Mutating an antibody Fv against a PIN domain protein

The target is a PIN domain-containing protein from Alcaligenaceae, possibly just one domain of it. The site spans the target's N-terminus, several strand residues, and the neighbouring loops and helices.

Target sequence: MIYMLDTNAVSNAAMNRGKVRETMLGHSPSNIFVSNIVLAELMYGFAKKSRPTLQATAEALLSTMTVLDWDDSVSDVYPAFRVGIEAKGRSLSYMDMLIAAHAHSIGAILVSSDAGMHNALADNVVDWY

Starting antibody Fv: VH: QVQLVQSGAEVAKPGTSVKLSCKASGYAFGQKFYQWVKQRPGQGLEWIGTILGNPAFKGYAQKFQGKATLTADKSSKTVYMHLSSLASEDSAVYYCARLVFRAPYDMEYWGQGTSVTVSS VL: DIVMTQSHLSMSTSLGDPVSITCKASQDVGEDLAWYQQKPGQSPRRLIYSASNRDIGVPDRFTGSGAGTDFTFTISSVQAEDLAVYYCQQEDVKLSTFGGGTKLEIK

Modelled complex:
Amino acid sequence: MIYMLDTNAVSNAAMNRGKVRETMLGHSPSNIFVSNIVLAELMYGFAKKSRPTLQATAEALLSTMTVLDWDDSVSDVYPAFRVGIEAKGRSLSYMDMLIAAHAHSIGAILVSSDAGMHNALADNVVDWY
Amino acid sequence: QVQLVQSGAEVAKPGTSVKLSCKASGYAFGQKFYQWVKQRPGQGLEWIGTILGNPAFKGYAQKFQGKATLTADKSSKTVYMHLSSLASEDSAVYYCARLVFRAPYDMEYWGQGTSVTVSS
Amino acid sequence: DIVMTQSHLSMSTSLGDPVSITCKASQDVGEDLAWYQQKPGQSPRRLIYSASNRDIGVPDRFTGSGAGTDFTFTISSVQAEDLAVYYCQQEDVKLSTFGGGTKLEIK
């Protein structure tokens, strides 16, 4: 299995909350991915509120994973992915839709504790919390 | 339905190079993982490497670093493997496969294999 | 690179009998292990992914178990079409390894 972490999953791993870090460390780091959209959200959060120890921990964890660019190969699958979710009467925020589409594009399971993600993605999402 | 069609058999002289192709046919090329696998006659499978169509993500077995180079071209829906400095031990069948990590939603597909013969 | 060891190069069994094939990893790989079947003259086919999950269209007589370093692939009732070489593979997208293979022969 390959996994893609959402913003809250990375933050929870960095804070050692729930079982997120423990579960993450039970997998090969080669099989764990993060979207550059998630990286942008994390770095915005640290720019908005200084938390230097937490930021250092998050950056150390991110250095063990592969950060993938959201590029035109995700754009190719995004329309059908979004239409498919909406056809089931489901919705995500714009940012969550981009992150979910990125996980879908590489065939990864999304790691998220967000109820909206679980409602929209069904078997394509897991909660490591 | 996705199929992987590999290029035809190659006969090459020692010290030359060859570039093998693996074309995805059907509706989905996407940002998918492709592996290349070597099999010498009467021998087992050897993993060569994996590529995602992004140049920043490639992985190689140690023995194939410097021997094999993986590339991808989105416009032609094709992944490539370049083998350099061919020697007799490079004579083998080479497979490409599109990796899938969750079976219910997609299948792992294998190409038919490409025979490479290095003859003096 | 991790070494994947299949201790038996070949195994003989009778039709209808169970058979188990083992694979040992030199390091802990969690559940990131696949099992492949290769029939004579054919491309490999994945049967099991993530140690224990059957791929699409794989009969339920094929099972996988294990985690960490010790893995087992079992055919509960061997059929004539199961004549093949079986390989384990570490499922790591950046640095993968196949086992040496175990040839299943049917008496």

Every structure and every change in binding described here is predicted by computation, not measured. Numbering runs sequentially along each chain rather than following an antibody scheme. Binder residues are labelled VH or VL, and all others belong to the target. Each design is built on and compared with the current lead, the best design so far.

VH Q31->V, in CDR-H1, is worth a look because it improves predicted binding. The glutamine rests against target I106 alone, whereas the valine meets S73, V74, S105 and I106. A compact, branched hydrophobic side chain probably fits this patch between helices better than a long polar one. The gain comes even though VH F33 loses contact with target I2 and VL Y49 with target M1. This design becomes the current lead.

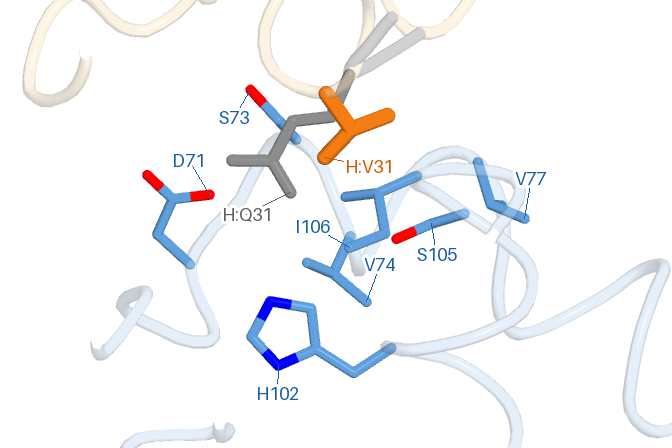
VH Q31->V, with the old side chain in gray, the new one in orange, and target residues including S73, V74, S105 and I106 in blue. Each close-up shows one of several predicted models, with close polar atoms joined by dashes; the text goes by what most predictions agree on, which may be fewer bonds.

Let's talk about VH G30->S, VH R102->N and VL K94->R together. They hurt predicted binding badly. The CDR-H1 serine gains hydrogen bonds to target S73, and the CDR-L3 arginine gains one to T66. In CDR-H3, the asparagine keeps a hydrogen bond to target N124 and touches G107, but gives up the arginine's packing against M1 and I109 and its bond to the D123 backbone. Lost reach may outweigh the new bonds, though no single mutation can be blamed. The lead stands.

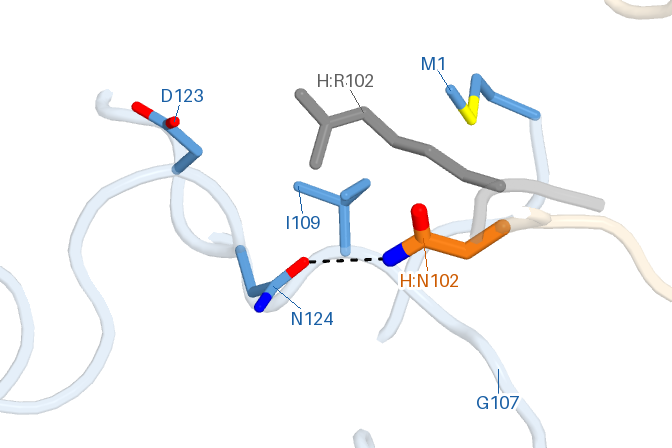
VH R102->N beside target M1, G107, I109, D123 and N124.

Here's my read on VH L52->Y, in CDR-H2: probably no real difference in predicted affinity. The leucine only grazes target L68, while the larger tyrosine lies against both L68 and I106. VL K94 also gains a hydrogen bond to target T66, but VH V31 loses I106, so the ring may largely trade one contact for another. The mutation is not kept.

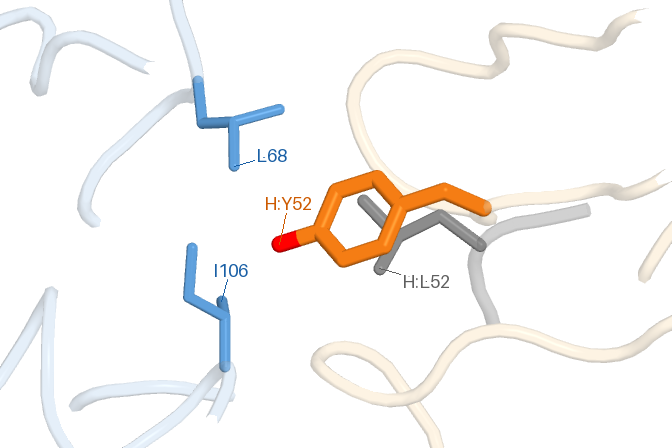
VH L52->Y beside target L68 and I106.

Computationally, the design carrying VH A28->V, VH L52->I and VH F57->S binds more favorably than the current lead. In CDR-H1, the valine loses the alanine's faint contacts with target S73, D76 and V77. In CDR-H2, the isoleucine settles against target F33, while the serine gives up the phenylalanine's packing on F33 and only brushes T66.

Nearby, VH F29 now meets target V77 and H104, and VH V31 forms a backbone-to-backbone hydrogen bond with S105. Against that, VH V31 leaves target S73 and VH R102 loses its bond to D123. Removing a bulky ring may let the loops seat differently, but the credit belongs to the trio. All three mutations pass into the new lead.

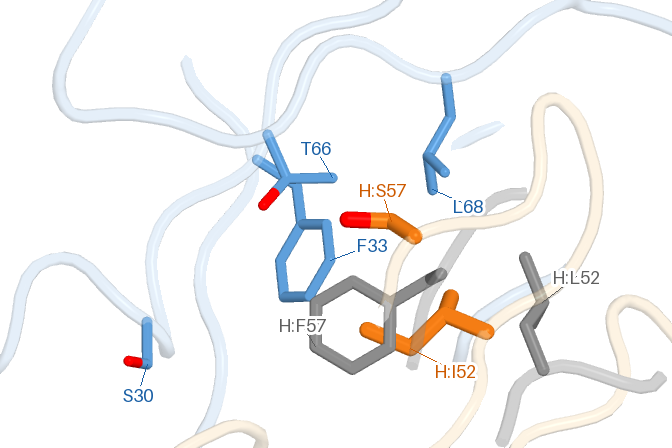
VH F57->S and VH L52->I beside target S30, F33, T66 and L68.

VL K94->R on its own deserves a look because it impairs predicted binding. Lysine and arginine both lie against target S30 and hydrogen-bond to T66, and VL D32 even gains a bond to N31. The contacts do not explain the loss, but preserving charge is evidently no guarantee. The lead keeps its lysine.

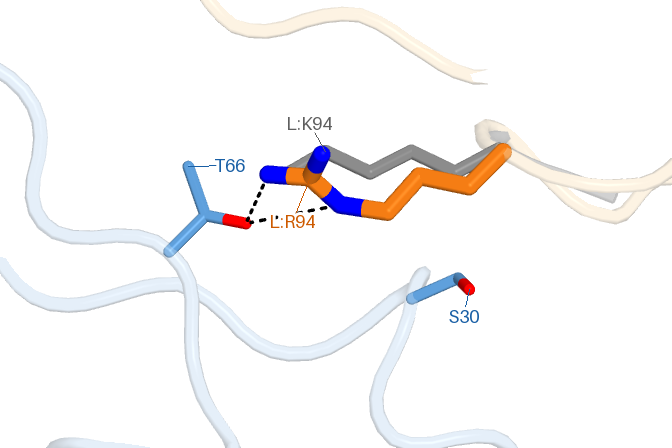
VL K94->R beside target S30 and T66.

Let's turn to VL V93->L, in CDR-L3. It hurts modelled binding. The backbone hydrogen bond with target N31 and the contact with F33 survive, but the packing against S30 goes. Leucine branches one carbon farther from the backbone, so despite being larger it may fill this spot less snugly. The valine stays.

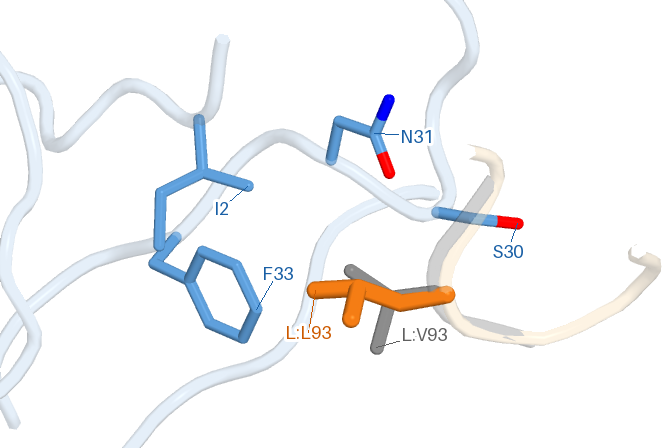
VL V93->L beside target I2, S30, N31 and F33.

My read on VH A56->Q, VL G30->L and VL K94->R is that predicted affinity is probably unchanged. VH position 56, in CDR-H2, makes no lasting contact either way. The CDR-L1 leucine newly reaches target H27, and the arginine repeats the lysine's contacts. VH F33 gains target I2, while VH F29, VH V31 and VH I52 lose target H104, I106 and F33, respectively. It is unclear why the arginine's earlier cost does not show here. The lead is unchanged.

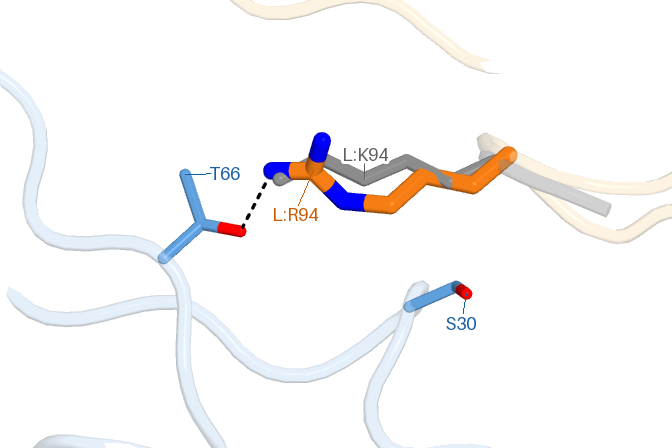
VL K94->R, one mutation in this design, beside target S30 and T66.

In the computation, the design with only VL G30->L binds comparably to the current lead. The leucine again touches target H27, where glycine has no stable contact. VH Y105 gains a hydrogen bond to target N124, and VH F29 loses H104. The added contact may be too peripheral to matter, or the changes may cancel. The glycine is retained.

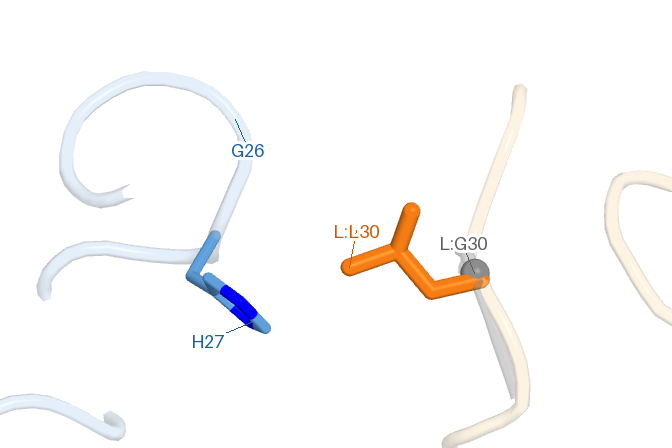
VL G30->L beside target G26 and H27.

VH S57->L merits attention because it weakens predicted binding. The leucine presses on target T66, which the serine only skims, and contacts appear elsewhere with S73, I2 and N31. However, VH I52 comes off target F33, and VH N54 loses its backbone-to-backbone hydrogen bond with D69. Extra bulk here plausibly unsettles the rest of CDR-H2, and the lead keeps serine.

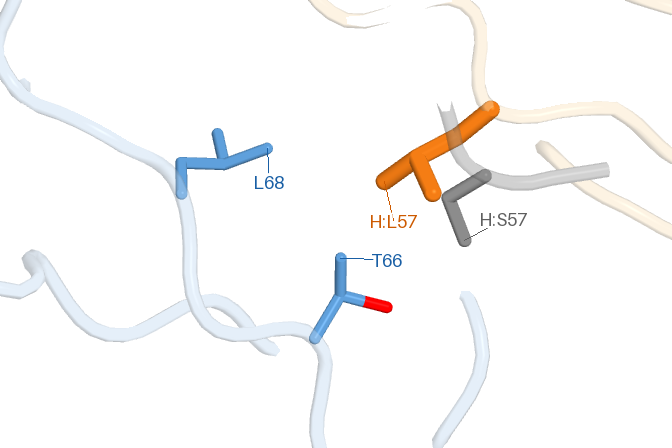
VH S57->L beside target T66 and L68.

Let's talk about VH Y105->N, in CDR-H3. It leaves predicted binding about the same. The tyrosine lies against target H104 and G107, while the asparagine finds no steady partner. VH F29 also loses target V77 and H104, and VH V31 its bond to S105, though VL D32 gains one to N31. The contacts do not explain why these losses cost so little. The mutation is set aside.

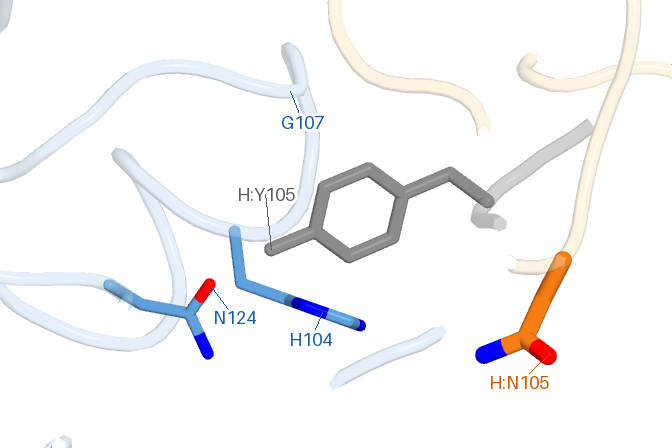
VH Y105->N beside target H104, G107 and N124.

Here's my read on VL K94->L: probably a loss in affinity, as modelled. Leucine still touches target S30, but its side chain cannot make the lysine's hydrogen bond to T66. VL V93 also slips off target F33, while VL D32 gains a bond to N31. The missing polar tip may contribute, but arginine keeps the T66 bond and also loses ground, so lysine's slender shape may matter too. The lead holds.

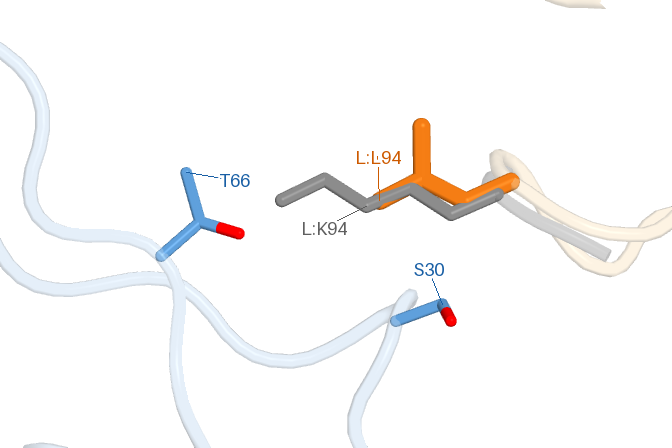
VL K94->L beside target S30 and T66.

Computationally, the design combining VH S57->L, VH R102->N and VL K94->R binds less favorably than the current lead. The leucine gains packing on target F33 and T66, and the new arginine preserves the lysine's contacts. The asparagine still bonds to target N124 but loses M1 and G107. CDR-H1 also lets go of target V77 and H104 and its backbone bond to S105. The VH 57 and VL 94 mutations are each unfavorable alone, so the asparagine's share remains unknown. None is kept.

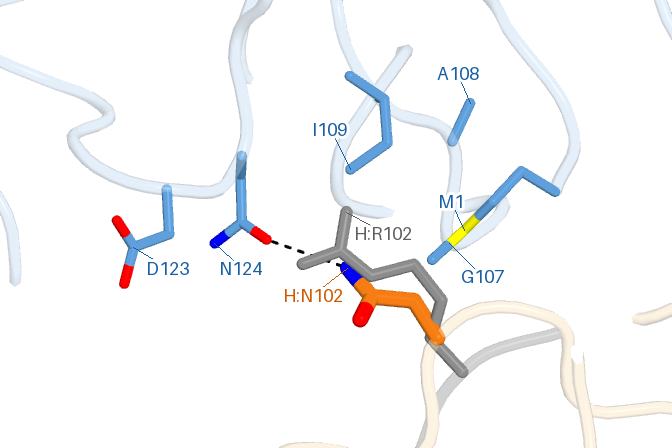
VH R102->N among target residues including M1, G107, I109 and N124.

VH Y105->F is worth examining because it hardly moves predicted binding. Without the hydroxyl, the ring keeps target H104 and loses G107. Together with the asparagine result, this suggests that neither the hydroxyl nor the ring is essential. The tyrosine remains.

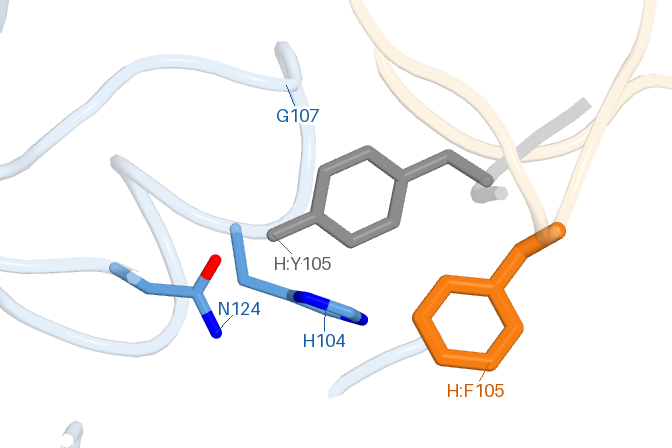
VH Y105->F beside target H104, G107 and N124.

Let's consider VH A56->Q, VL V93->L and VL K94->R. Together they hurt predicted binding. The glutamine, like the alanine, has no stable partner, the leucine again loses target S30, and the arginine keeps S30 and T66. New contacts form with target M1, I2 and N31, but CDR-H1 loses H104, I106 and its backbone bond to S105. The result agrees with those of the two VL mutations alone, and the design is dropped.

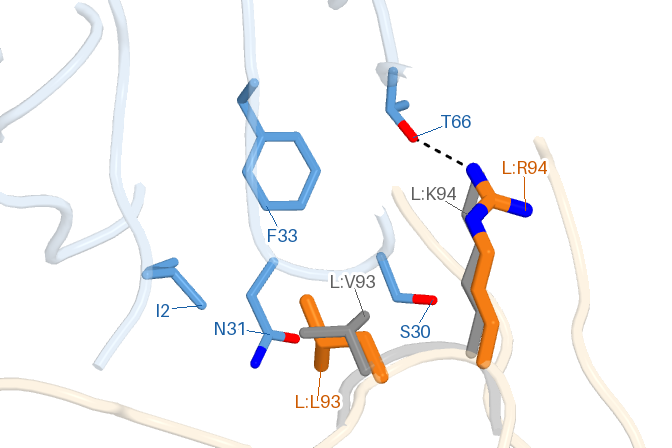
VL V93->L and VL K94->R beside target I2, S30, N31, F33 and T66.

The best design overall carries VH A28->V, VH Q31->V, VH L52->I and VH F57->S, with VL unchanged. It is predicted to bind far better than the start, and its interface is modelled with confidence.

Final sequence: VH: QVQLVQSGAEVAKPGTSVKLSCKASGYVFGVKFYQWVKQRPGQGLEWIGTIIGNPASKGYAQKFQGKATLTADKSSKTVYMHLSSLASEDSAVYYCARLVFRAPYDMEYWGQGTSVTVSS VL: DIVMTQSHLSMSTSLGDPVSITCKASQDVGEDLAWYQQKPGQSPRRLIYSASNRDIGVPDRFTGSGAGTDFTFTISSVQAEDLAVYYCQQEDVKLSTFGGGTKLEIK

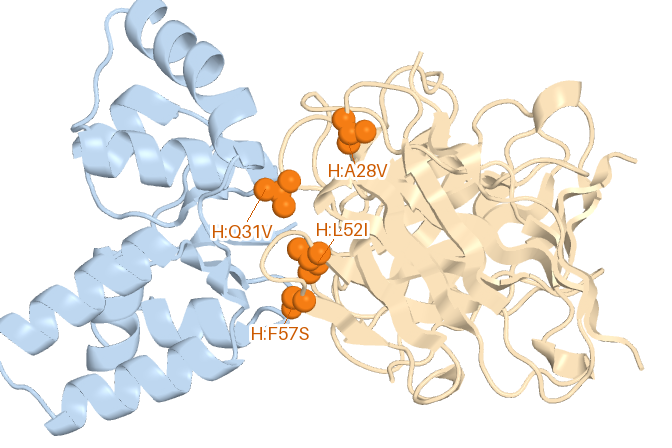
The final complex, with the target in pale blue, the binder in pale orange, and side chains that differ from the start as orange spheres.

For this target, the predictions favor a compact hydrophobic residue at VH 31, against target S105 and I106. As a set, they also favor valine at VH 28, isoleucine at VH 52 against target F33, and a small serine at VH 57. In that arrangement, VH F29 lies on target V77 and H104, and VH N54 bonds to D69 and D71. In CDR-L3, they favor valine at VL 93, against target S30 and F33, and lysine at VL 94, bonded to T66. The long VH R102, reaching target M1 and N124, looks worth keeping, though it is never changed alone.

The substitutions to avoid are leucine at VH 57, VL 93 or VL 94, and arginine at VL 94. VH 105 and VL 30 tolerate the changes tried without benefit. Overall, the predictions appear to reward side chains that fit while preserving their neighbours' contacts more than they reward added bulk.